# Fitting an antibody Fv to a cyanobacterial aldolase sequence

A site that mixes charged side chains, hydrophobic patches and exposed backbone poses a chemical problem: a binder must cover the greasy parts while replacing the water it strips from the polar ones. Here such a site spanned strands, loops and a helix of keto-hydroxyglutarate-aldolase/keto-deoxy-phosphogluconate aldolase from Cyanophyceae.

Target sequence, possibly a single domain: MSNVQVSICIDDAHLSQIEQIAQKLQSSGMKVTQTLANIGIINGSISSEQLNHIAQIEGVETVERQQTYQLNPPSSHIQ

Starting antibody Fv: VH: EVQLVESGGGLVQPGGSLRLSCAASGFDLSLRPMHWVRQAPGKGLEWVASIFLLRGSTSYADSVKGRFTISADTSKNTAYLQMNSLRAEDTAVYYCARTPKAFAFLGGPSYLFLYWGQGTLVTVSS VL: DIQMTQSPSSLSASVGDRVTITCRASQSIDGELAWYQQKPGKAPKLLIYSDYLLRSGVPSRFSGSRSGTDFTLTISSLQPEDFATYYCQQADGSGIYTFGQGTKVEIK

Here is the predicted structure of the unmutated complex.
């Protein structure tokens, strides 16, 4: 059992409920470190055993593991 | 509600051209990568093209490179596939698809096709 | 280029059976793998992403796993609504997307 760093992508229909979803993620065992409300992303950490549970929460579009830090600007999809 | 609606399919002769449209609603096209995936009758799925508006980039399958062009009009929230020099093997149902929100601030391209349209049939036949 | 080979190409099974579909990459994949379900006359639907994460609303009888270049989709107890064709899909980091050829699951 180990904690993993994750980014939670919130679907467009639930963007206005992102704070409520963040609270539900916390009560499901996620340590929320950042909420990017404008783009619908919630960052944090959770046990790897809970990933499928939080992926089923209403409004969660995808759960993605954060990658190890890299030099990001050359690979950014912002032009 | 996210919706993708393809249009513009039809019957065309070999060597001809056709432009497909994918009208998007429920999200801002300028913020999401968009893709075309096709399926020949009775066959499997084949990725065709992608446009990544935030990156300003496009990519194409080798089978269509040089003949097809993917584009988008953000003012109409619509993506397009311009198909030139059509061949019989281009006969397929063409789907447009959308990936998840990009993790632009974290890096890495999205690989998932979360939402799909209903498809539009292109038949290339004499 | 990375090729994705699915096996079997088709199978027939009874309701309640455990069904396993395998997808093999021709070389190591840096990215993660997705599984799609497609019913006749319909567009594909995303089922599993990141090798094993279920999309919201997908029943828990579906599961995915990875071992090296082998990826597996399992249906623990096949239901009548699971009649469909299943595809794996990967992206190679260069903006190229590859699907497996599909596995048709028929319910007896």

All structures and binding effects below were predicted by computation, and none was measured. Numbering runs sequentially along each chain. Binder residues are marked heavy or light, and unmarked residues belong to the target. The starting design served as the first running best.

## 1. Heavy G107T

Heavy G107, in CDR-H3, had no stable contact with the target. Taken alone, this variant was predicted to bind about as tightly as the running best. The pose moved, but threonine found no partner either, and the change was dropped.

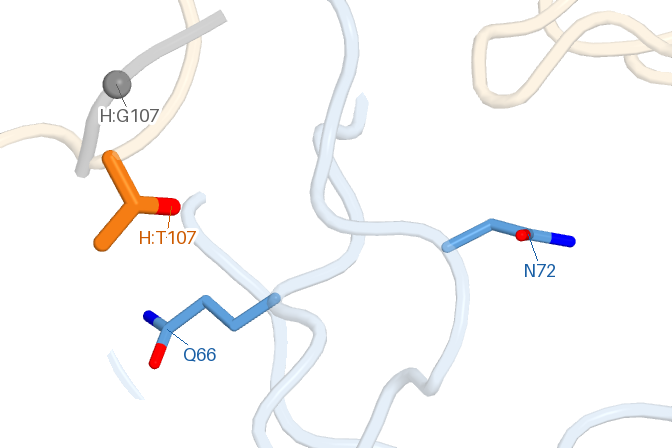
Heavy G107T with target Q66 and N72, showing the old side chain in gray, the new in orange and target residues in blue. Throughout, dashed lines are the polar contacts of just the one model drawn; the text follows the consensus of the predictions, so the two can differ.

## 2. Heavy G26Y and heavy F105Y

Heavy G26 in CDR-H1 grazed D12, while heavy F105 in CDR-H3 had no lasting contact. In this variant, the modelled bond with the target was about as strong as in the running best. Although the pose shifted, neither tyrosine added a contact, so their hydroxyls apparently went unused. Neither was kept.

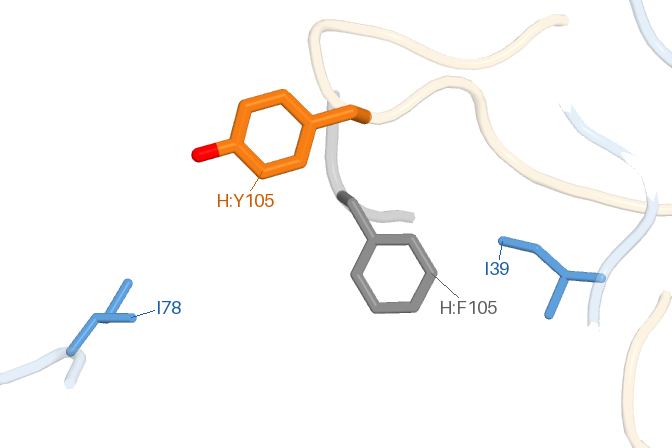
Heavy F105Y with target I39 and I78.

## 3. Heavy R98K, heavy G107Y and light Y52P

Heavy R98 in CDR-H3 formed salt bridges with D12 and E61, heavy G107 was unengaged, and the backbone of light Y52 in CDR-L2 hydrogen-bonded to N52. For this binder, the combination was predicted to hinder binding, and it was discarded.

No reliable pose emerged. Lysine might span two carboxylates less well than arginine, and proline might distort the light loop, but no single change could be blamed.

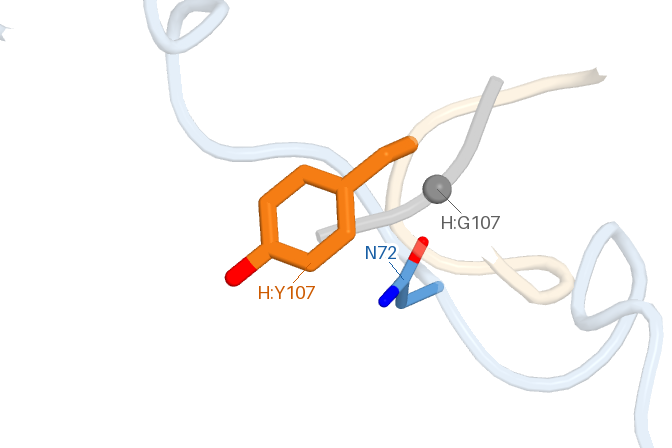
Heavy G107Y, overlaid on the earlier design's pose, with target N72.

## 4. Heavy P33W

Heavy P33 in CDR-H1 made no consistent target contact. The variant showed better predicted binding and became the running best. Tryptophan made no consistent contact either, and in the shifted pose heavy Y115 lost its hydrogen bond to E61. The contacts did not explain the gain.

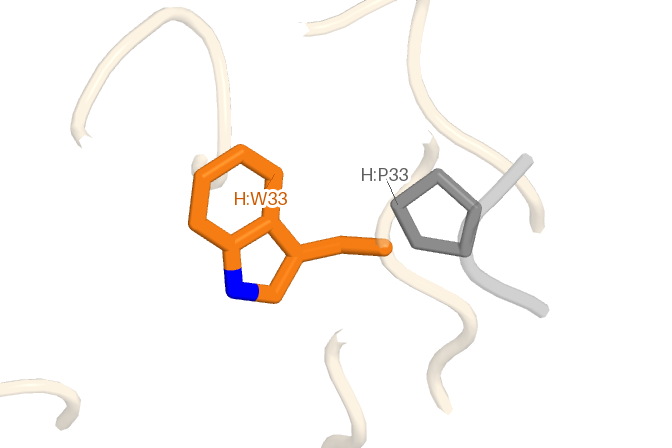
Heavy P33W, with no target residue near enough to draw.

## 5. Light L53M and light R55N

In CDR-L2, light L53 lay against L51, N52 and V63, and the backbone of light R55 hydrogen-bonded to Q56. This variant was expected to bind less tightly than the running best and was set aside.

Methionine retained L51 and V63, light L54 picked up packing against N52, and asparagine preserved the backbone bond. Such small differences left the cause unclear.

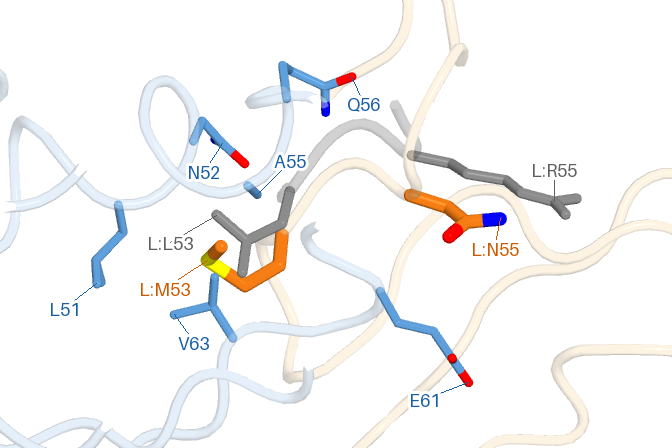
Light L53M and light R55N with target L51, N52, Q56 and V63.

## 6. Heavy K101R and light L53I

Heavy K101 in CDR-H3 touched C9, paired with D12 and hydrogen-bonded to the I39 backbone. Light L53 still covered L51, N52 and V63. In this variant, the computed bond with the target was stronger, and both changes entered the running best.

Arginine kept lysine's contacts, adding packing against I39 and a hydrogen bond to the I10 backbone, while isoleucine rested only on L51. As the pose moved, heavy R98 regained D12, heavy Y115 regained E61, and heavy F103 met I39. Arginine's extra donors plausibly suited the exposed backbone, although neither change was tested separately.

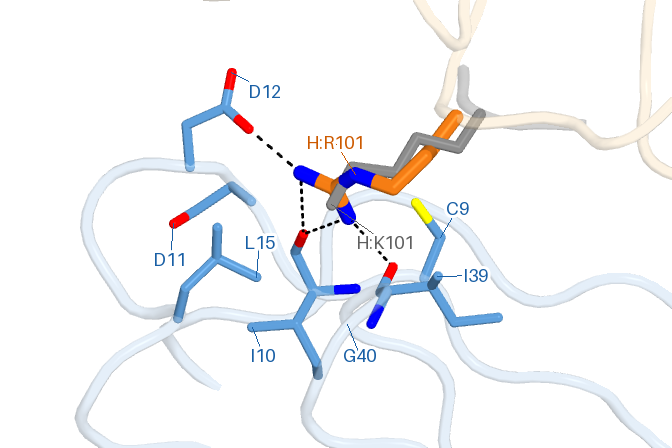
Heavy K101R with target C9, I10, D12 and I39.

## 7. Heavy L106V

Heavy L106 in CDR-H3 had no settled partner. For this binder, the change was essentially neutral in the prediction and was not retained. Valine reached Y69 in an altered pose, while heavy F103 traded I39 for S7, so gains and losses may have cancelled.

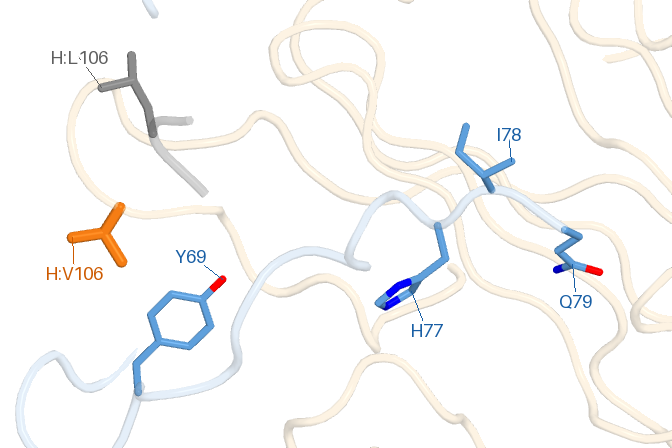
Heavy L106V with target Y69, H77, I78 and Q79.

## 8. Heavy R101N

Heavy R101 pressed against C9 and I39, paired with D12, and hydrogen-bonded to the I10 and I39 backbones. The variant showed roughly unchanged predicted binding, so arginine stayed.

Asparagine kept the I39 backbone bond and touched I41. With the pose shifted, heavy V2 packed against D12 and heavy Y115 against E61, while heavy L112 left T62. A neutral donor apparently sufficed, suggesting that this salt bridge was replaceable.

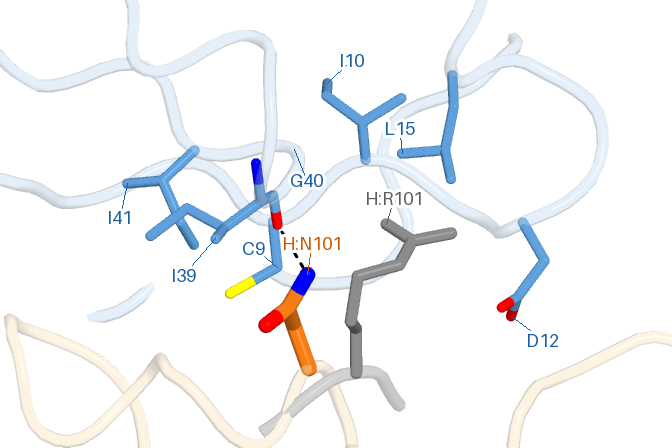
Heavy R101N with target I10, D12, I39 and I41.

## 9. Heavy R101W and light Y49L

Heavy R101 engaged C9, I10, D12 and I39. Light Y49, a framework residue, lay across T62 and V63 and hydrogen-bonded to the V63 backbone. This variant was predicted to bind far less tightly than the running best and was rejected.

Its pose was too uncertain to interpret. Tryptophan may have been too bulky, and leucine lacked tyrosine's hydroxyl, but their effects could not be separated.

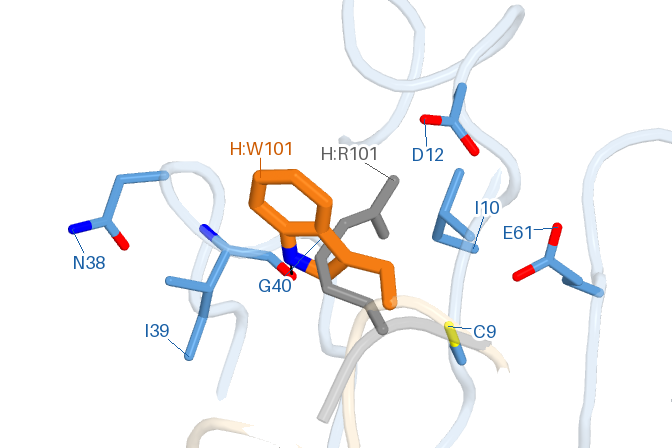
Heavy R101W with target C9, I10, D12 and I39.

## 10. Heavy P109L and light S56W

Heavy P109 in CDR-H3 rested on E64, and light S56 in CDR-L2 only brushed A55 and Q56. In this variant, the modelled bond with the target was stronger, making it the running best.

Tryptophan spread over Q56, I57 and E58 and hydrogen-bonded to the Q56 backbone. Leucine touched E64 and T62, which heavy L112 released. The new pose also gave light R55 a backbone bond to Q56. Broader surface burial probably helped, with either change a possible contributor.

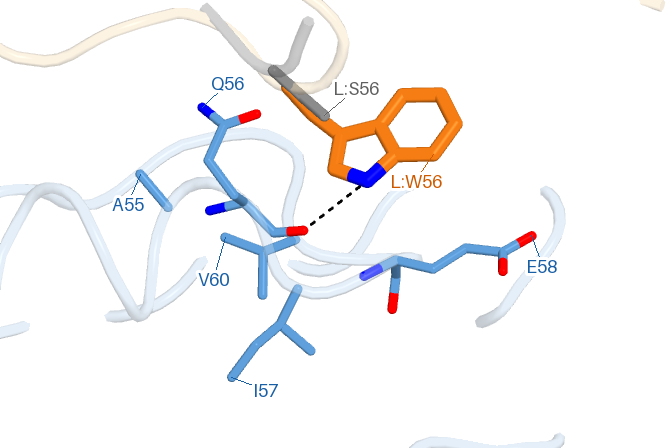
Light S56W with target A55, Q56, I57 and E58.

## 11. Heavy F27N, heavy W33N and light I53H

In CDR-H1, heavy F27 grazed D12 and heavy W33 had no stable contact. Light I53 now only skimmed L51, N52, A55 and V63. For this binder, the changes were predicted to hinder binding severely, and none was kept.

Yet heavy N27 hydrogen-bonded to the D12 backbone, heavy N33 brushed Q79, and light H53 touched L51 and hydrogen-bonded to N52. The pose shifted, and the E61 salt bridge passed from heavy R98 to heavy R32. That exchange, or the loss of aromatic support within CDR-H1, may have outweighed the new hydrogen bonds.

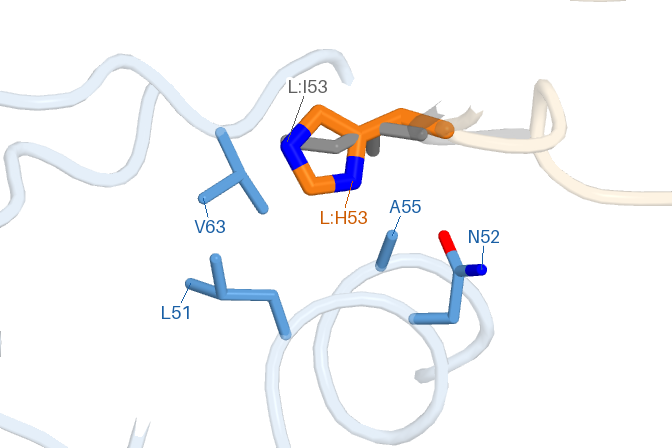
Light I53H with target L51, N52, A55 and V63.

## 12. Heavy G107I and heavy L109P

Heavy G107 just reached E64, while heavy L109 sat against T62 and E64. The variant showed about the same predicted binding and was not adopted.

In the shifted pose, isoleucine found no partner, proline only grazed E64, and heavy G108 lost its backbone bond to E64. Tolerance of the restored proline suggested that light W56 had supplied much of the gain in variant 10, though heavy G107I clouded the comparison.

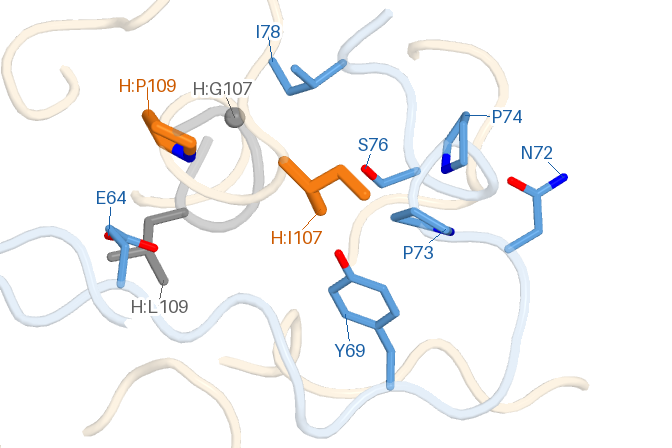
Heavy L109P and heavy G107I with target E64, Y69 and N72.

## 13. Heavy L114F and light Y49M

Heavy L114 in CDR-H3 touched E61, and light Y49 covered T62 and V63 while bonding to the V63 backbone. This variant was expected to bind far less tightly than the running best and was discarded.

Phenylalanine reached E61 and T62, but methionine kept only T62, and heavy L109 lost T62 as the pose moved. Losing tyrosine's packing and hydrogen bond at V63 was a likely cause, consistent with variant 9, although both variants carried a second change.

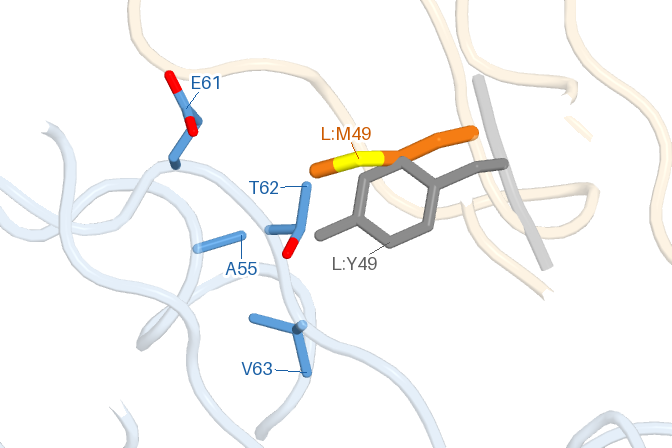
Light Y49M with target A55, E61, T62 and V63.

## 14. Heavy R101I and light G93L

Heavy R101 contacted C9, D12 and the I10 and I39 backbones, whereas light G93 in CDR-L3 had no regular partner. In this variant, the computed bond with the target was weaker, so the running best stood.

In an adjusted pose, isoleucine packed against C9, I39 and I41, and leucine against Q70. Unlike lysine, arginine or asparagine, isoleucine offered no side-chain donor to the target backbone. That may have mattered, though the light change could have contributed.

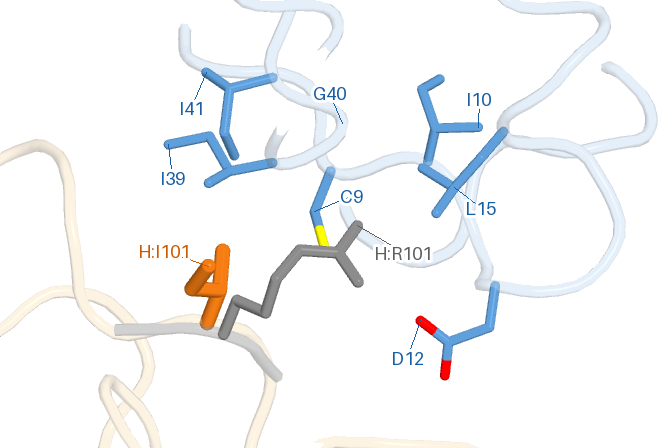
Heavy R101I with target C9, I10, D12, I39 and I41.

## 15. Heavy T99S, heavy A104E and light Y52D

Heavy T99 and heavy A104 in CDR-H3 lacked stable contacts. Light Y52 leaned on L51 and bonded to N52 through its own backbone. For this binder, the changes were predicted to help binding, and all three were carried forward.

Aspartate kept the backbone bond and formed a salt bridge with R65, while the new heavy residues remained unengaged. As the pose shifted, light I53 gained R65 and light W56 lost I57. Charge pairing offered the simplest explanation, though it was not isolated.

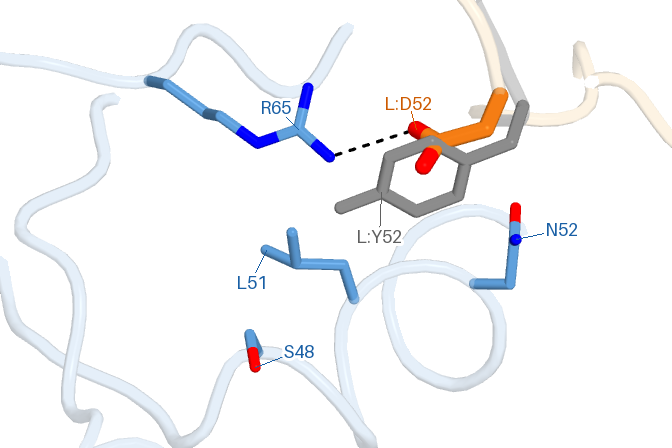
Light Y52D with target S48, L51, N52 and R65.

## 16. Heavy P100V, heavy F103D and light I53T

In CDR-H3, heavy P100 rested on T62 and heavy F103 on I39 and I41. Light I53 lay against V63 and R65. The variant showed far poorer predicted binding and was dropped.

No dependable pose was obtained. Placing a carboxylate beside two target isoleucines was plausibly costly, but either other change could also have disturbed packing.

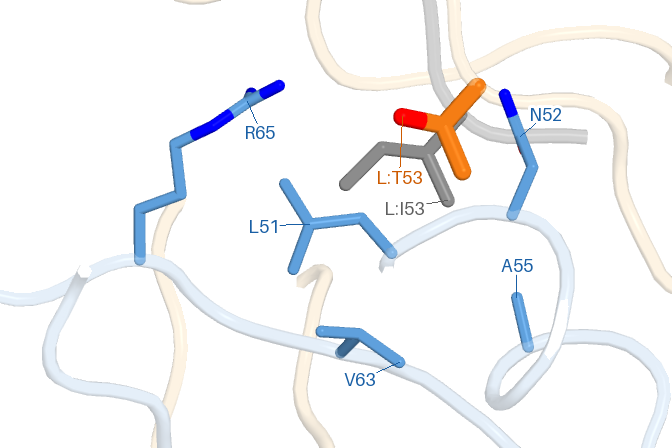
Light I53T, overlaid on the earlier design's pose, with target L51, V63 and R65.

## What the predictions favored

Variant 15 was the overall best, with this sequence: VH: EVQLVESGGGLVQPGGSLRLSCAASGFDLSLRWMHWVRQAPGKGLEWVASIFLLRGSTSYADSVKGRFTISADTSKNTAYLQMNSLRAEDTAVYYCARSPRAFEFLGGLSYLFLYWGQGTLVTVSS VL: DIQMTQSPSSLSASVGDRVTITCRASQSIDGELAWYQQKPGKAPKLLIYSDDILRWGVPSRFSGSRSGTDFTLTISSLQPEDFATYYCQQADGSGIYTFGQGTKVEIK

It carried heavy P33W, T99S, K101R, A104E and P109L, plus light Y52D, L53I and S56W. Its predicted binding was far better than that of the start, and its interface was modelled with confidence.

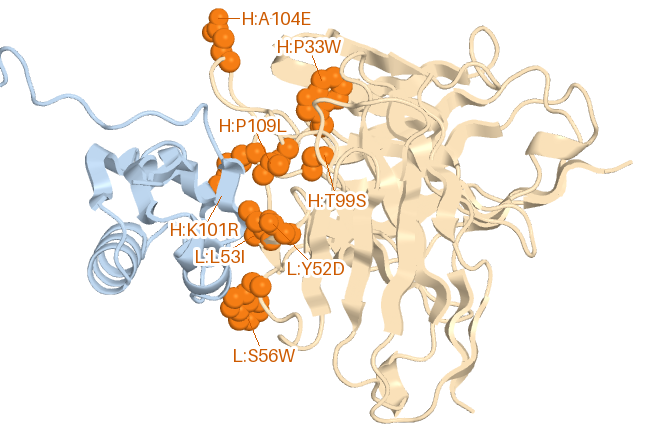
The final complex, with the target pale blue, the binder pale orange and side chains differing from the start as orange spheres.

On the heavy chain, the predictions favored arginines at 32 and 98 facing the acidic patch of D12 and E61, and a backbone-seeking donor at 101, where arginine and asparagine fared alike. Nonpolar side chains covered the strand surface: heavy F103 at I39 and I41, and heavy P100 and heavy L114 around T62. Heavy 106 and 109 appeared more forgiving.

On the light chain, they favored tyrosine at 49 for the V63 backbone, an acid at 52 for R65, an aliphatic residue at 53, and tryptophan at 56 across Q56 and E58, with the CDR-L2 backbone bonding to N52 and Q56. Heavy W33 was favored without any stable target contact.

The warnings all came from combined changes. With that caution, the predictions argued against replacing light Y49 or heavy R98, putting a hydrophobe at heavy 101, stripping aromatics from CDR-H1, or making heavy 103 or light 53 polar.